# Design review: a minibinder for a Sphingomonas M67 family metallopeptidase

A tryptophan, set in a helix among leucines and arginines, is the most distinctive residue of this site on an M67 family metallopeptidase from an unclassified Sphingomonas. Nearby, a loop presents two aspartates and a proline. All structures and binding effects described here are computed, not measured.

Target sequence: MNPVFSSDLLLDLLRRADGRRHEICGILRGIGPEVVRADPAANVAPDPARHFEIDPGALLAAWRDTRRPDAPGIAGWYHSHPSGDPDPSPTDAARADPDGRLWLIMGGGVARVWRAVPAGLRHGRFDPVRFLVRANRVDIWCEAVQMDDTGTLTSIGQREVRR

Starting binder, 84 residues: MELKEIFDKKFKKKLKNKDPSAIGYIGYEVFLELKEDFSAEELIEAYKEFKEKAEKYFKKNGYGRLLRNSEAFYEKFKEDVKKQ

Structure prediction before any mutation:
């Protein structure tokens, strides 16, 4: 099942990453196929310009929160590449568990979504994921999204899907 | 021995039907719950044994992120168990 994001959430994520010289990161929270929230976390990597490591306190808090009835689960992670490349690096692949979780990666105003799997197509770990972007009245089927210079979200590889 | 038996029972119950990502955080939470019954020193030693066993499993299965988190969770536990 392909993940679903609101346009507002994706735009918020791209704004968080915009112009940052360090990798930002956080935790994707989901209910069913929908990613409903993206919890920011401190990047505690020793070299945060080139790597990310989610603050362990944030990880523990997120897992504890999933124990509440109807709390969104841990759907995956997000991070940014100051280099501008929204594709996973070999380092990302070496550090990713083959657990089926989503990786939303941002670079150069673009966001792509990947799934960490055994023997994935990219670097032996990541398969690209098509996703639905939920706007007010329509869902849009996407391979990526991009924030333009006016702060407007546009879709790449899109196909409109009526709800 | 008593601590280990209590931990194993609580851990196994909470881990039921969960994937490997739960090992670290459930272990952390169960040990923290036991601070009412055992000293910080006893818990830190028992946690270290649990962590080493979990890390062998993570290494064997290529769970590099869980392996890195395991060390970070242990360091945080050592801080948290000493807080009153």
């Amino acid at each position: 099942m392909n993940p679903v994001f609101s346009s507002d959430l994706l735009l918020d994520l791209l704004r968080r990453a915009d112009g940052r010289r360090h990798e930002i990161c956080g935790i994707l929270r989901g209910i069913g196929p929908e990613v409903v929230r993206a919890d920011p976390a401190a990047n505690v990597a020793p070299d945060p310009a080139r790597h990310f490591e989610i603050d362990p306190g944030a990880l523990l808090a997120a897992w504890r929160d999933t124990r509440r009835p109807d709390a969104p689960g841990i759907a995956g992670w997000y991070h940014s590449h100051p280099s501008g490349d929204p594709d996973p690096s070999p380092t990302d692949a070496a550090r990713a568990d083959p657990d089926g979780r989503l990786w939303l990666i941002m670079g150069g105003g673009v966001a792509r979504v990947w799934r960490a799997v055994p023997a994935g197509l990219r670097h032996g770990r990541f398969d690209p994921v098509r996703f639905l972007v939920r706007a007010n009245r329509v869902d849009i089927w996407c391979e990526a999204v991009q924030m333009d210079d006016t702060g407007t979200l546009t879709s790449i590889g899109q196909r409109e899907v009526r709800r | 021995m008593e601590l280990k038996e209590i931990f194993d029972k609580k851990f196994k119950k909470k881990l039921k039907n969960k994937d490997p990502s739960a090992i670290g955080y459930i272990g952390y939470e169960v040990f923290l719950e036991l601070k009412e019954d055992f000293s910080a020193e006893e818990l830190i030693e028992a946690y270290k044994e649990f962590k080493e066993k979990a890390e062998k499993y993570f290494k064997k299965n290529g769970y590099g992120r869980l392996l890195r988190n395991s060390e970070a969770f242990y360091e945080k536990f050592k801080e948290d168990v000493k807080k009153q």

The binder's helix 2 meets target Leu60, Trp63, Arg64, Arg67 and Arg101. Its helix 4 begins against target Asp97 and continues across target Pro56, Leu59 and Leu60. Every edit is to the binder, and each candidate is made from and compared with the working design, the best one so far.

## Phe73→Ala

Binder Phe73, in helix 4, rests on target Pro56, Leu59 and Leu60. The predicted effect of alanine here is strongly negative, and the binder can no longer be placed with confidence. A methyl group probably leaves too much of this hydrophobic patch uncovered.

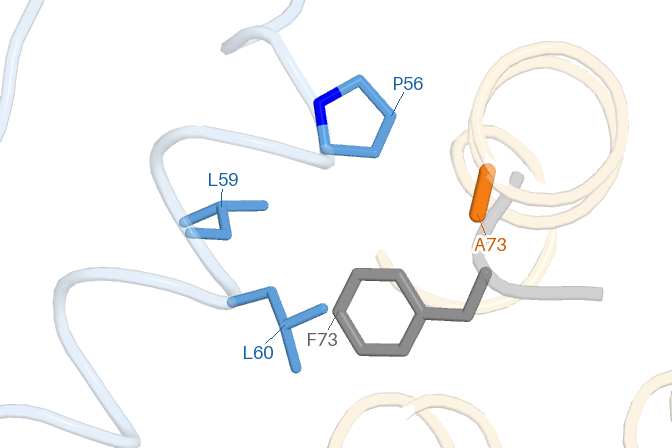
Phe73→Ala beside target Pro56, Leu59 and Leu60, with the old side chain gray, the new one orange and target residues blue. Throughout, dashed lines are the polar contacts of just the one model drawn; the text follows the consensus of the predictions, so the two can differ.

## Asp19→Ser

Asp19, in a binder loop, forms a salt bridge with target Arg101. With serine, the candidate is far more likely to bind, by the model, and becomes the working design. Ser19 holds no steady contact, while binder Arg65 gains a backbone-to-backbone hydrogen bond with target Arg95. These contacts hardly explain so large a gain, though removing a negative charge may ease the approach to the target's acidic loop.

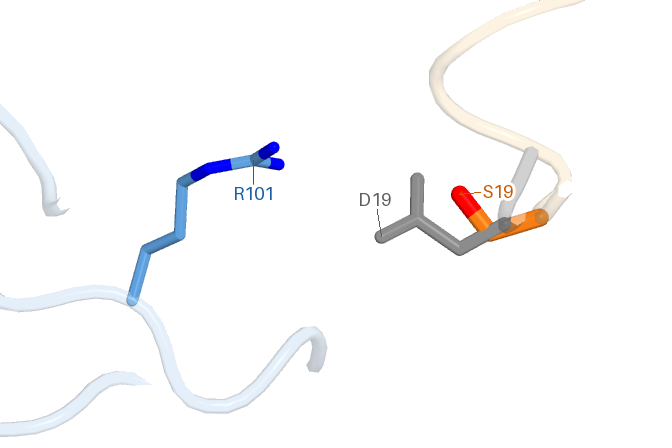
Asp19→Ser with target Arg101.

## Tyr28→His/Leu66→Tyr/Phe73→Leu

Binder Tyr28, in helix 2, lies against target Leu60. In helix 4, Leu66 touches target Asp97 and bonds to it through the backbone, and Phe73 covers the hydrophobic patch. By the model, this candidate is much less likely to bind. No reliable pose emerges. Losing the phenylalanine ring is a plausible cause, but the other edits may contribute.

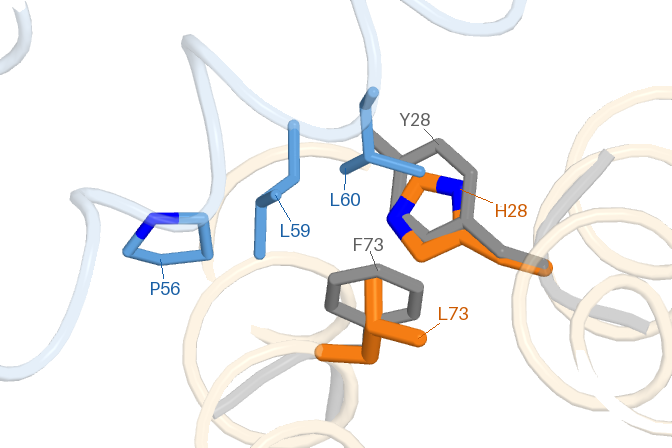
Phe73→Leu and Tyr28→His, overlaid on the earlier design's pose, with target Pro56, Leu59 and Leu60.

## Glu29→Leu/Phe73→Ile/Lys76→Glu

Binder Glu29, in helix 2, pairs with target Arg67. Phe73 sits on its patch, and Lys76, one turn along helix 4, lies over target Pro56, Gly57 and Leu60. The predicted effect is sharply negative. The binder docks differently: Leu29 has no lasting partner, Ile73 meets target Gly19 and Arg20, and Glu76 forms a salt bridge with that arginine. These contacts appear to be a poor exchange for the original ones.

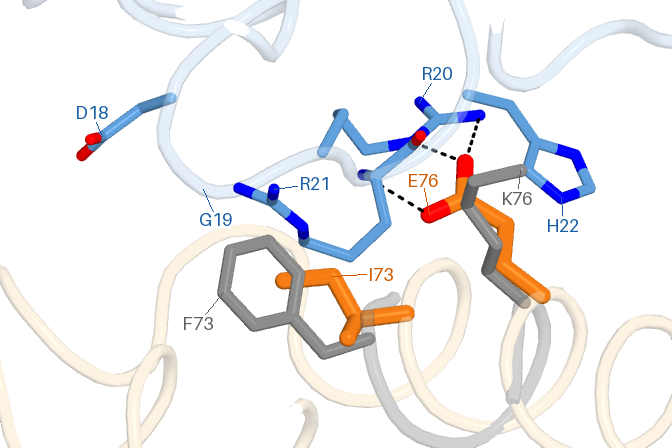
Lys76→Glu and Phe73→Ile, with the earlier binder overlaid on the candidate's pose, beside target Asp18 through His22.

## Tyr25→Glu/Glu29→Ile/Tyr63→Trp

Binder Tyr25, in helix 2, contacts target Leu60 and Trp63, and Glu29 pairs with target Arg67. The binder's loop residue Tyr63 leans on target Asp97 and Pro98. Binding becomes far less likely, by the model, which finds no dependable placement. A carboxylate facing hydrophobic residues and a lost salt bridge could both be costly, and the tryptophan's share is unknown.

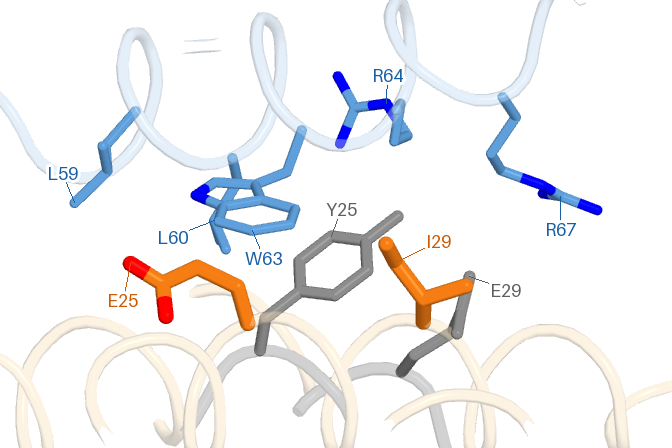
Tyr25→Glu and Glu29→Ile with target Leu59, Leu60, Trp63, Arg64 and Arg67.

## Arg65→Ser/Arg68→Met/Lys76→Asn

In helix 4, binder Arg65 touches target Trp77 and Ala96 while its backbone bonds to target Arg95 and Asp97. Arg68 pairs with target Glu53, and Lys76 covers target Pro56, Gly57 and Leu60. Together, the edits have a negative predicted effect. Ser65 only grazes the target, Met68 has no steady partner, and Asn76 keeps only target Pro56. The pose shifts, and binder Leu66 loses its bond to target Asp97. The longer, charged side chains may have helped seat this helix.

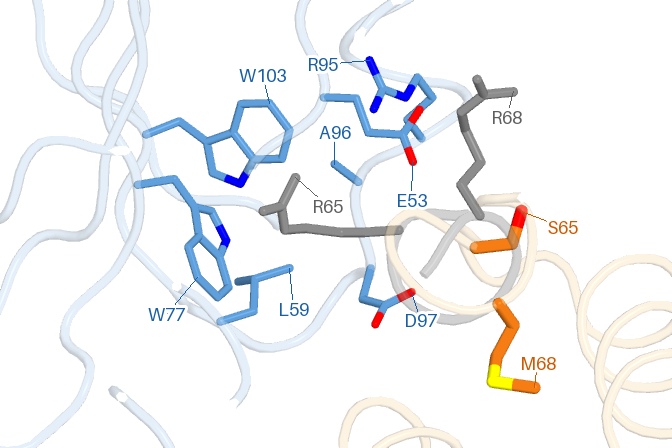
Arg65→Ser and Arg68→Met with target Glu53, Trp77, Arg95, Ala96 and Asp97.

## Ala22→Tyr/Glu29→Asp/Leu66→Ser

Binder Ala22, in helix 2, just brushes target Trp63. Glu29 pairs with target Arg67, and Leu66 lies against target Asp97, bonding through its backbone. This candidate is more likely to bind, by the model, and all three edits carry forward.

Tyr22 now presses on target Trp63 and hydrogen-bonds to target Arg101. Asp29 hydrogen-bonds to the same tryptophan and pairs with target Arg64 and Arg67. Ser66 keeps the backbone bond to target Asp97 and adds a second hydrogen bond. A ring against the indole, a shorter acid near the arginines and a hydroxyl beside a carboxylate could each help, but none is tested alone.

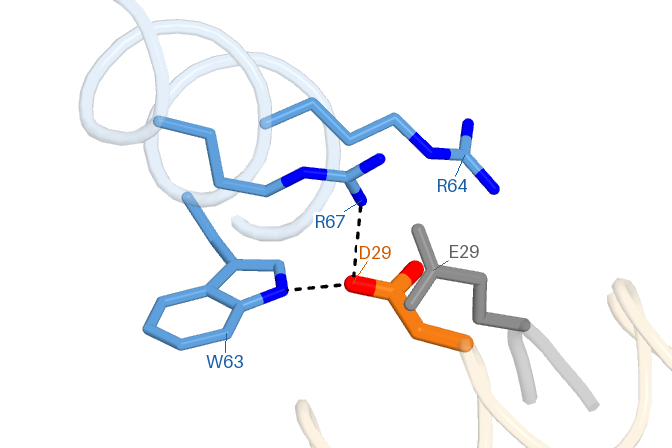
Glu29→Asp with target Trp63, Arg64 and Arg67.

## Tyr25→His/Arg68→Ile/Ala72→Arg

Binder Tyr25 now contacts target Leu59 and Trp63. Arg68 pairs with target Glu53, and Ala72, also in helix 4, sits against target Pro56. The model predicts a large negative effect. His25 keeps target Trp63 and bonds to target Arg67, Ile68 loses steady contact, and Arg72 takes over the salt bridge and reaches target Val44. Elsewhere, binder Tyr22 loses its bond to target Arg101, Ile26 leaves target Trp63, and Arg65 leaves target Trp77. The new polar contacts apparently cannot repay these losses.

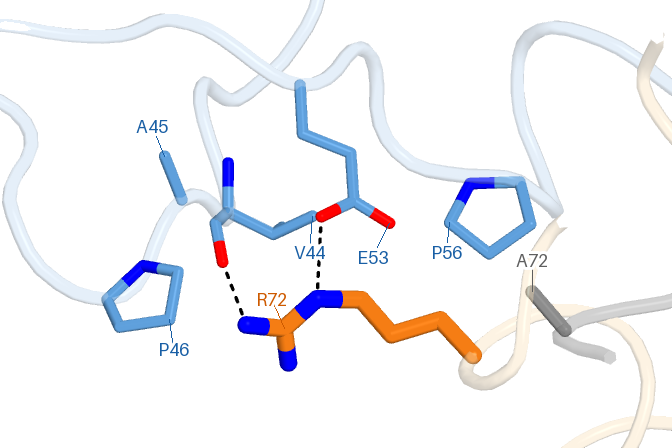
Ala72→Arg with target Val44, Ala45, Pro46, Glu53 and Pro56.

## Gly64→Pro/Arg65→Gln/Lys76→His

At the start of helix 4, binder Gly64 makes backbone hydrogen bonds to target Ala96 and Asp97. Arg65 touches target Trp77 and Ala96, and Lys76 covers target Gly57 and Leu60. The predicted effect is positive, making this the working design.

Pro64 trades the glycine's bonds for packing against target Ala94, Arg95 and Ala96. Gln65 still touches target Trp77 and keeps the backbone bonds to target Arg95 and Asp97, while His76 retains the lysine's partners. Binder Arg68 gains a bond to the backbone of target Arg95. Proline may stiffen the helix start, and glutamine may reduce repulsion near that arginine, though their contributions are not separated here.

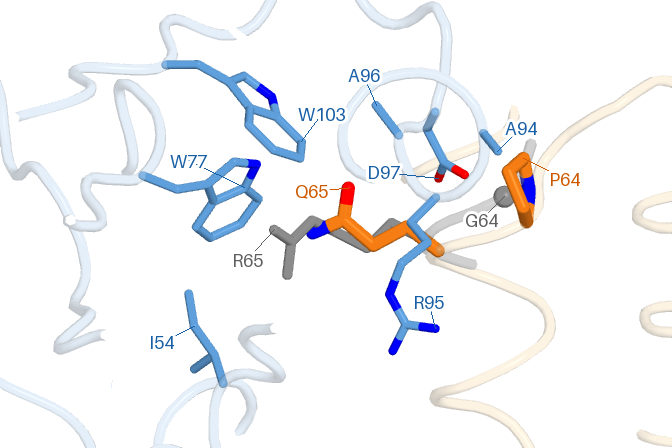
Arg65→Gln and Gly64→Pro with target Trp77 and Ala94 through Asp97.

## Tyr25→Lys/Asp29→Leu/Gln65→Arg

Binder Tyr25 and Asp29 both engage target Trp63, Asp29 also pairs with target Arg67, and Gln65 touches target Trp77 and Asp97. The edited binder is far less likely to bind, by the model, and its position is uncertain. Earlier working designs carried Arg65, so the lost ring and acid on helix 2 are the likelier causes.

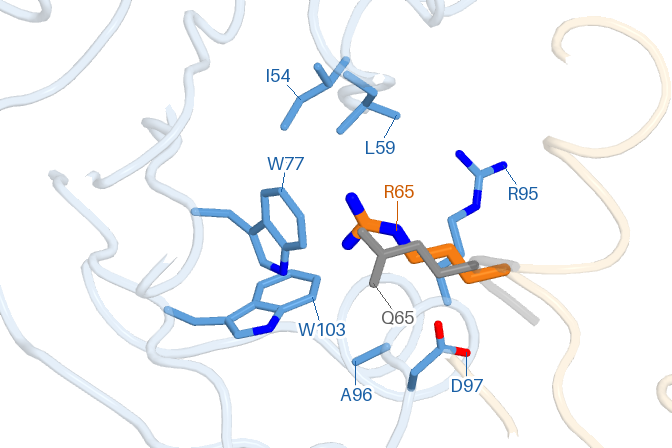
Gln65→Arg with target Trp77, Arg95, Ala96, Asp97 and Trp103.

## Tyr22→Val/Tyr63→Lys/Phe73→Leu

Binder Tyr22 contacts target Trp63 and Arg101, binder Tyr63 rests on target Asp97 and Pro98, and Phe73 covers the hydrophobic patch. Replacing all three has a strongly negative predicted effect. The model settles on no convincing pose, perhaps because aromatic packing disappears from three parts of the interface at once.

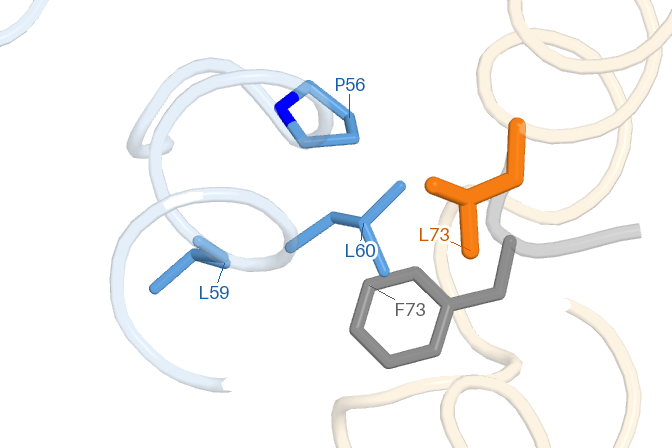
Phe73→Leu with target Pro56, Leu59 and Leu60.

## Tyr25→Arg

Binder Tyr25 lies against target Leu59 and Trp63, with a backbone hydrogen bond to the latter. Arginine makes binding less likely, by the model. It still touches the tryptophan but loses the bond and the leucine contact, and binder Ser21 loses its packing on target Asp97 and its bond to target Asp99. This hydrophobic spot seems to suit a ring better than a flexible, charged chain.

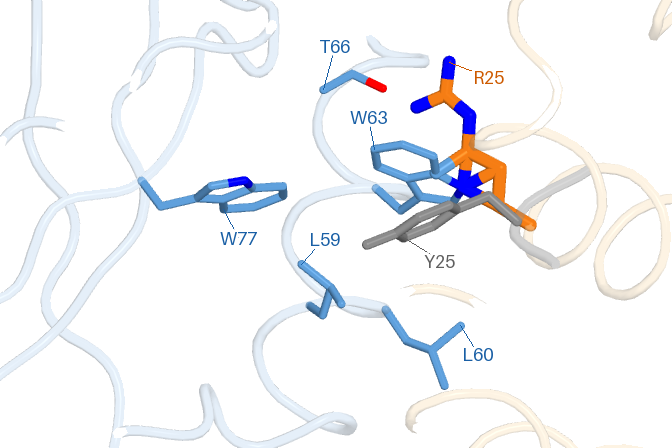
Tyr25→Arg with target Leu59, Leu60, Trp63, Thr66 and Trp77.

## Tyr25→Phe/Arg68→Tyr/Asp80→Glu

Binder Tyr25 contacts target Leu59 and Trp63, Arg68 engages target Glu53 and Arg95, and Asp80, late in helix 4, pairs with target Arg64. Here the predicted effect is heavily negative. Phe25 keeps both packing partners, but neither Tyr68 nor Glu80 holds a contact, and the pose shifts. The two lost salt bridges are a likely cause, although the missing hydroxyl at position 25 may also matter.

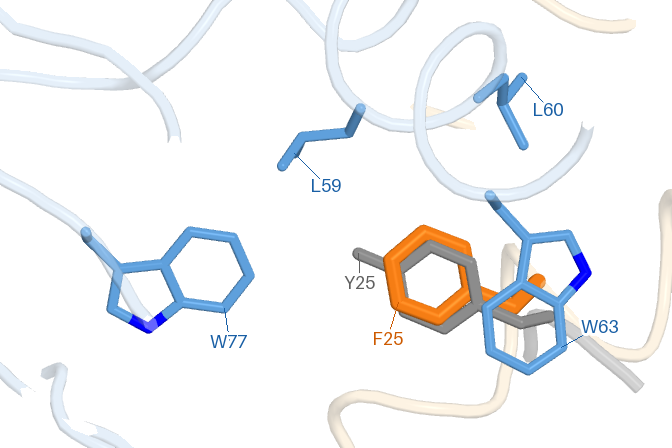
Tyr25→Phe with target Leu59, Leu60, Trp63 and Trp77.

## Pro64→Ala

Binder Pro64 sits against target Ala94, Arg95 and Ala96. Alanine leaves predicted binding essentially unchanged, and proline stays. Ala64 packs against target Arg95 alone, but its backbone NH, which proline lacks, bonds to target Asp97. The trade seems even, suggesting that the earlier gain does not require proline specifically.

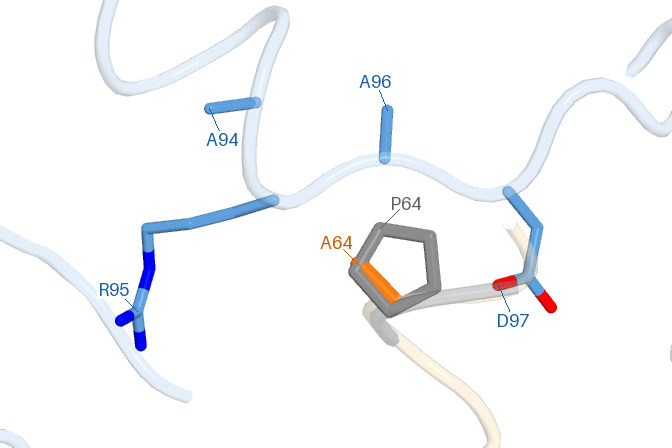
Pro64→Ala with target Ala94, Arg95, Ala96 and Asp97.

## Gly62→Asp

Gly62, in the binder loop before helix 4, makes only glancing contact with target Pro98. The predicted effect is about neutral, and the edit is not kept. Asp62 forms a salt bridge with target Arg125, whose benefit may be offset by the cost of shedding water or losing glycine's backbone freedom.

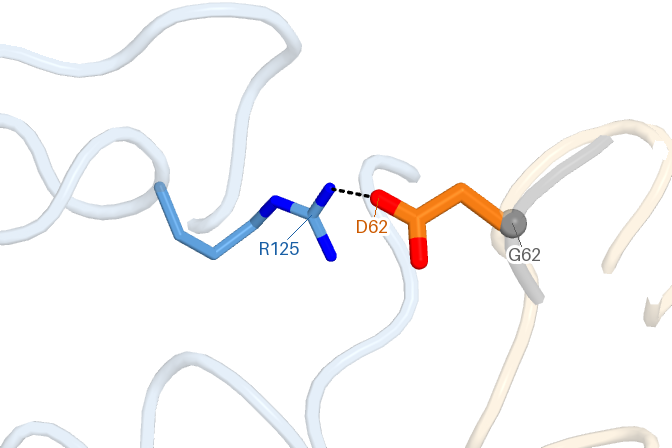
Gly62→Asp with target Arg125.

## Ser21→Asn/Pro64→Gln/His76→Ile

Binder Ser21, in helix 2, touches target Asp97 and hydrogen-bonds to target Asp99. Pro64 meets target Ala94 through Ala96, and His76 covers target Gly57 and Leu60. By the model, this candidate is about as likely to bind as the working design, which is retained. Asn21 touches target Asp99 without the bond, Gln64 adds a backbone bond to target Asp97, and Ile76 lies on target Pro56 and Leu60. These positions look tolerant, unless opposing effects cancel.

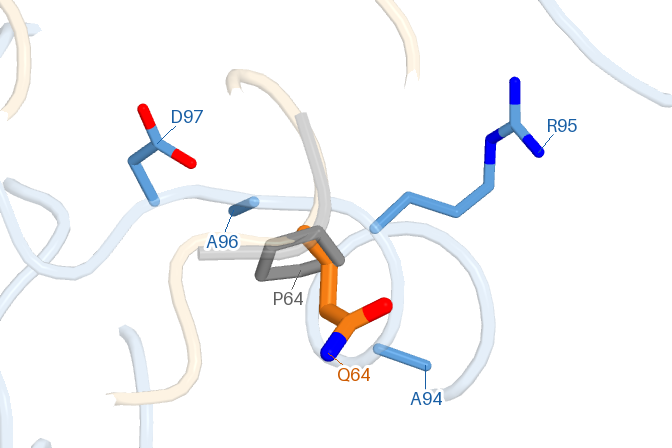
Pro64→Gln with target Ala94, Arg95, Ala96 and Asp97.

## Ser70→Ala

Binder Ser70, in helix 4, has no steady partner on the target. The model predicts no appreciable change, so serine remains. Ala70 has no partner either, consistent with a position outside the interface.

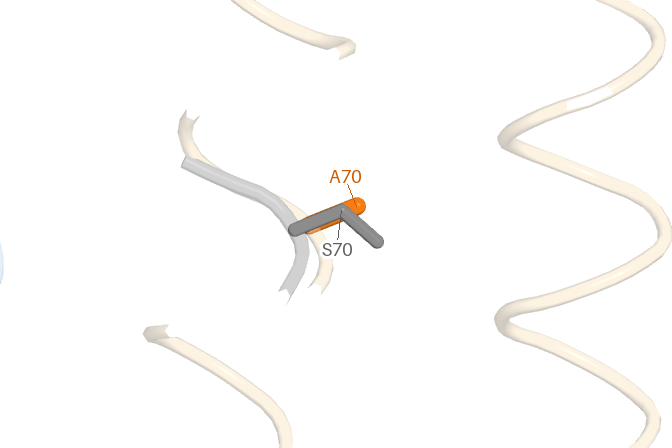
Ser70→Ala, with no target residue near enough to draw.

## The resulting design and the site's preferences

The best design overall is the Gly64→Pro/Arg65→Gln/Lys76→His candidate, which also carries Asp19→Ser and Ala22→Tyr/Glu29→Asp/Leu66→Ser. By the model, it is far more likely to bind than the starting binder, and its interface is predicted with confidence.

Final sequence: MELKEIFDKKFKKKLKNKSPSYIGYIGYDVFLELKEDFSAEELIEAYKEFKEKAEKYFKKNGYPQSLRNSEAFYEHFKEDVKKQ

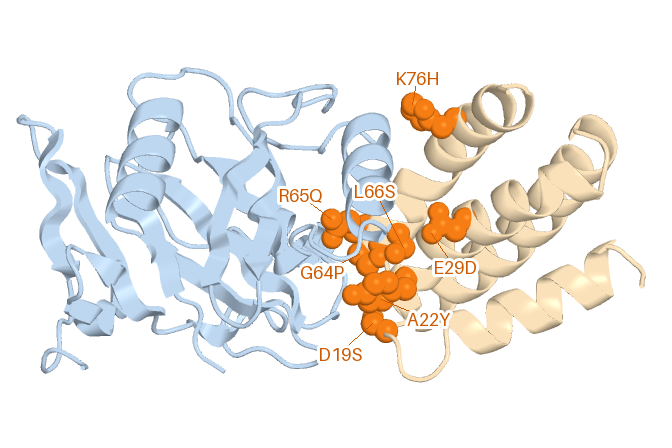
The whole final complex, with the target pale blue, the binder pale orange and side chains that differ from the start as orange spheres.

The predictions favor aromatic rings along the target's helix. Binder Phe73 covers target Pro56, Leu59 and Leu60, and every candidate lacking it fares far worse, though only alanine is tried alone. Around target Trp63, they favor binder Tyr25 and, on evidence from combined edits, Tyr22 and an aspartate at 29 that also reaches target Arg67.

Along helix 4, they favor backbone hydrogen bonds from binder positions 65 and 66 to target Asp97, supplied here by glutamine and serine. Combined edits also point to keeping binder Arg68 opposite target Glu53 and, more tentatively, binder Asp80 opposite target Arg64. At binder position 19, serine is strongly preferred to aspartate, while positions 21, 62, 64, 70 and 76 allow some variation.

The predictions argue against trimming the rings, placing a charge at binder position 25, or replacing the charged side chains at 29 and 68 with hydrophobic ones. An added salt bridge alone is no assurance of better predicted binding.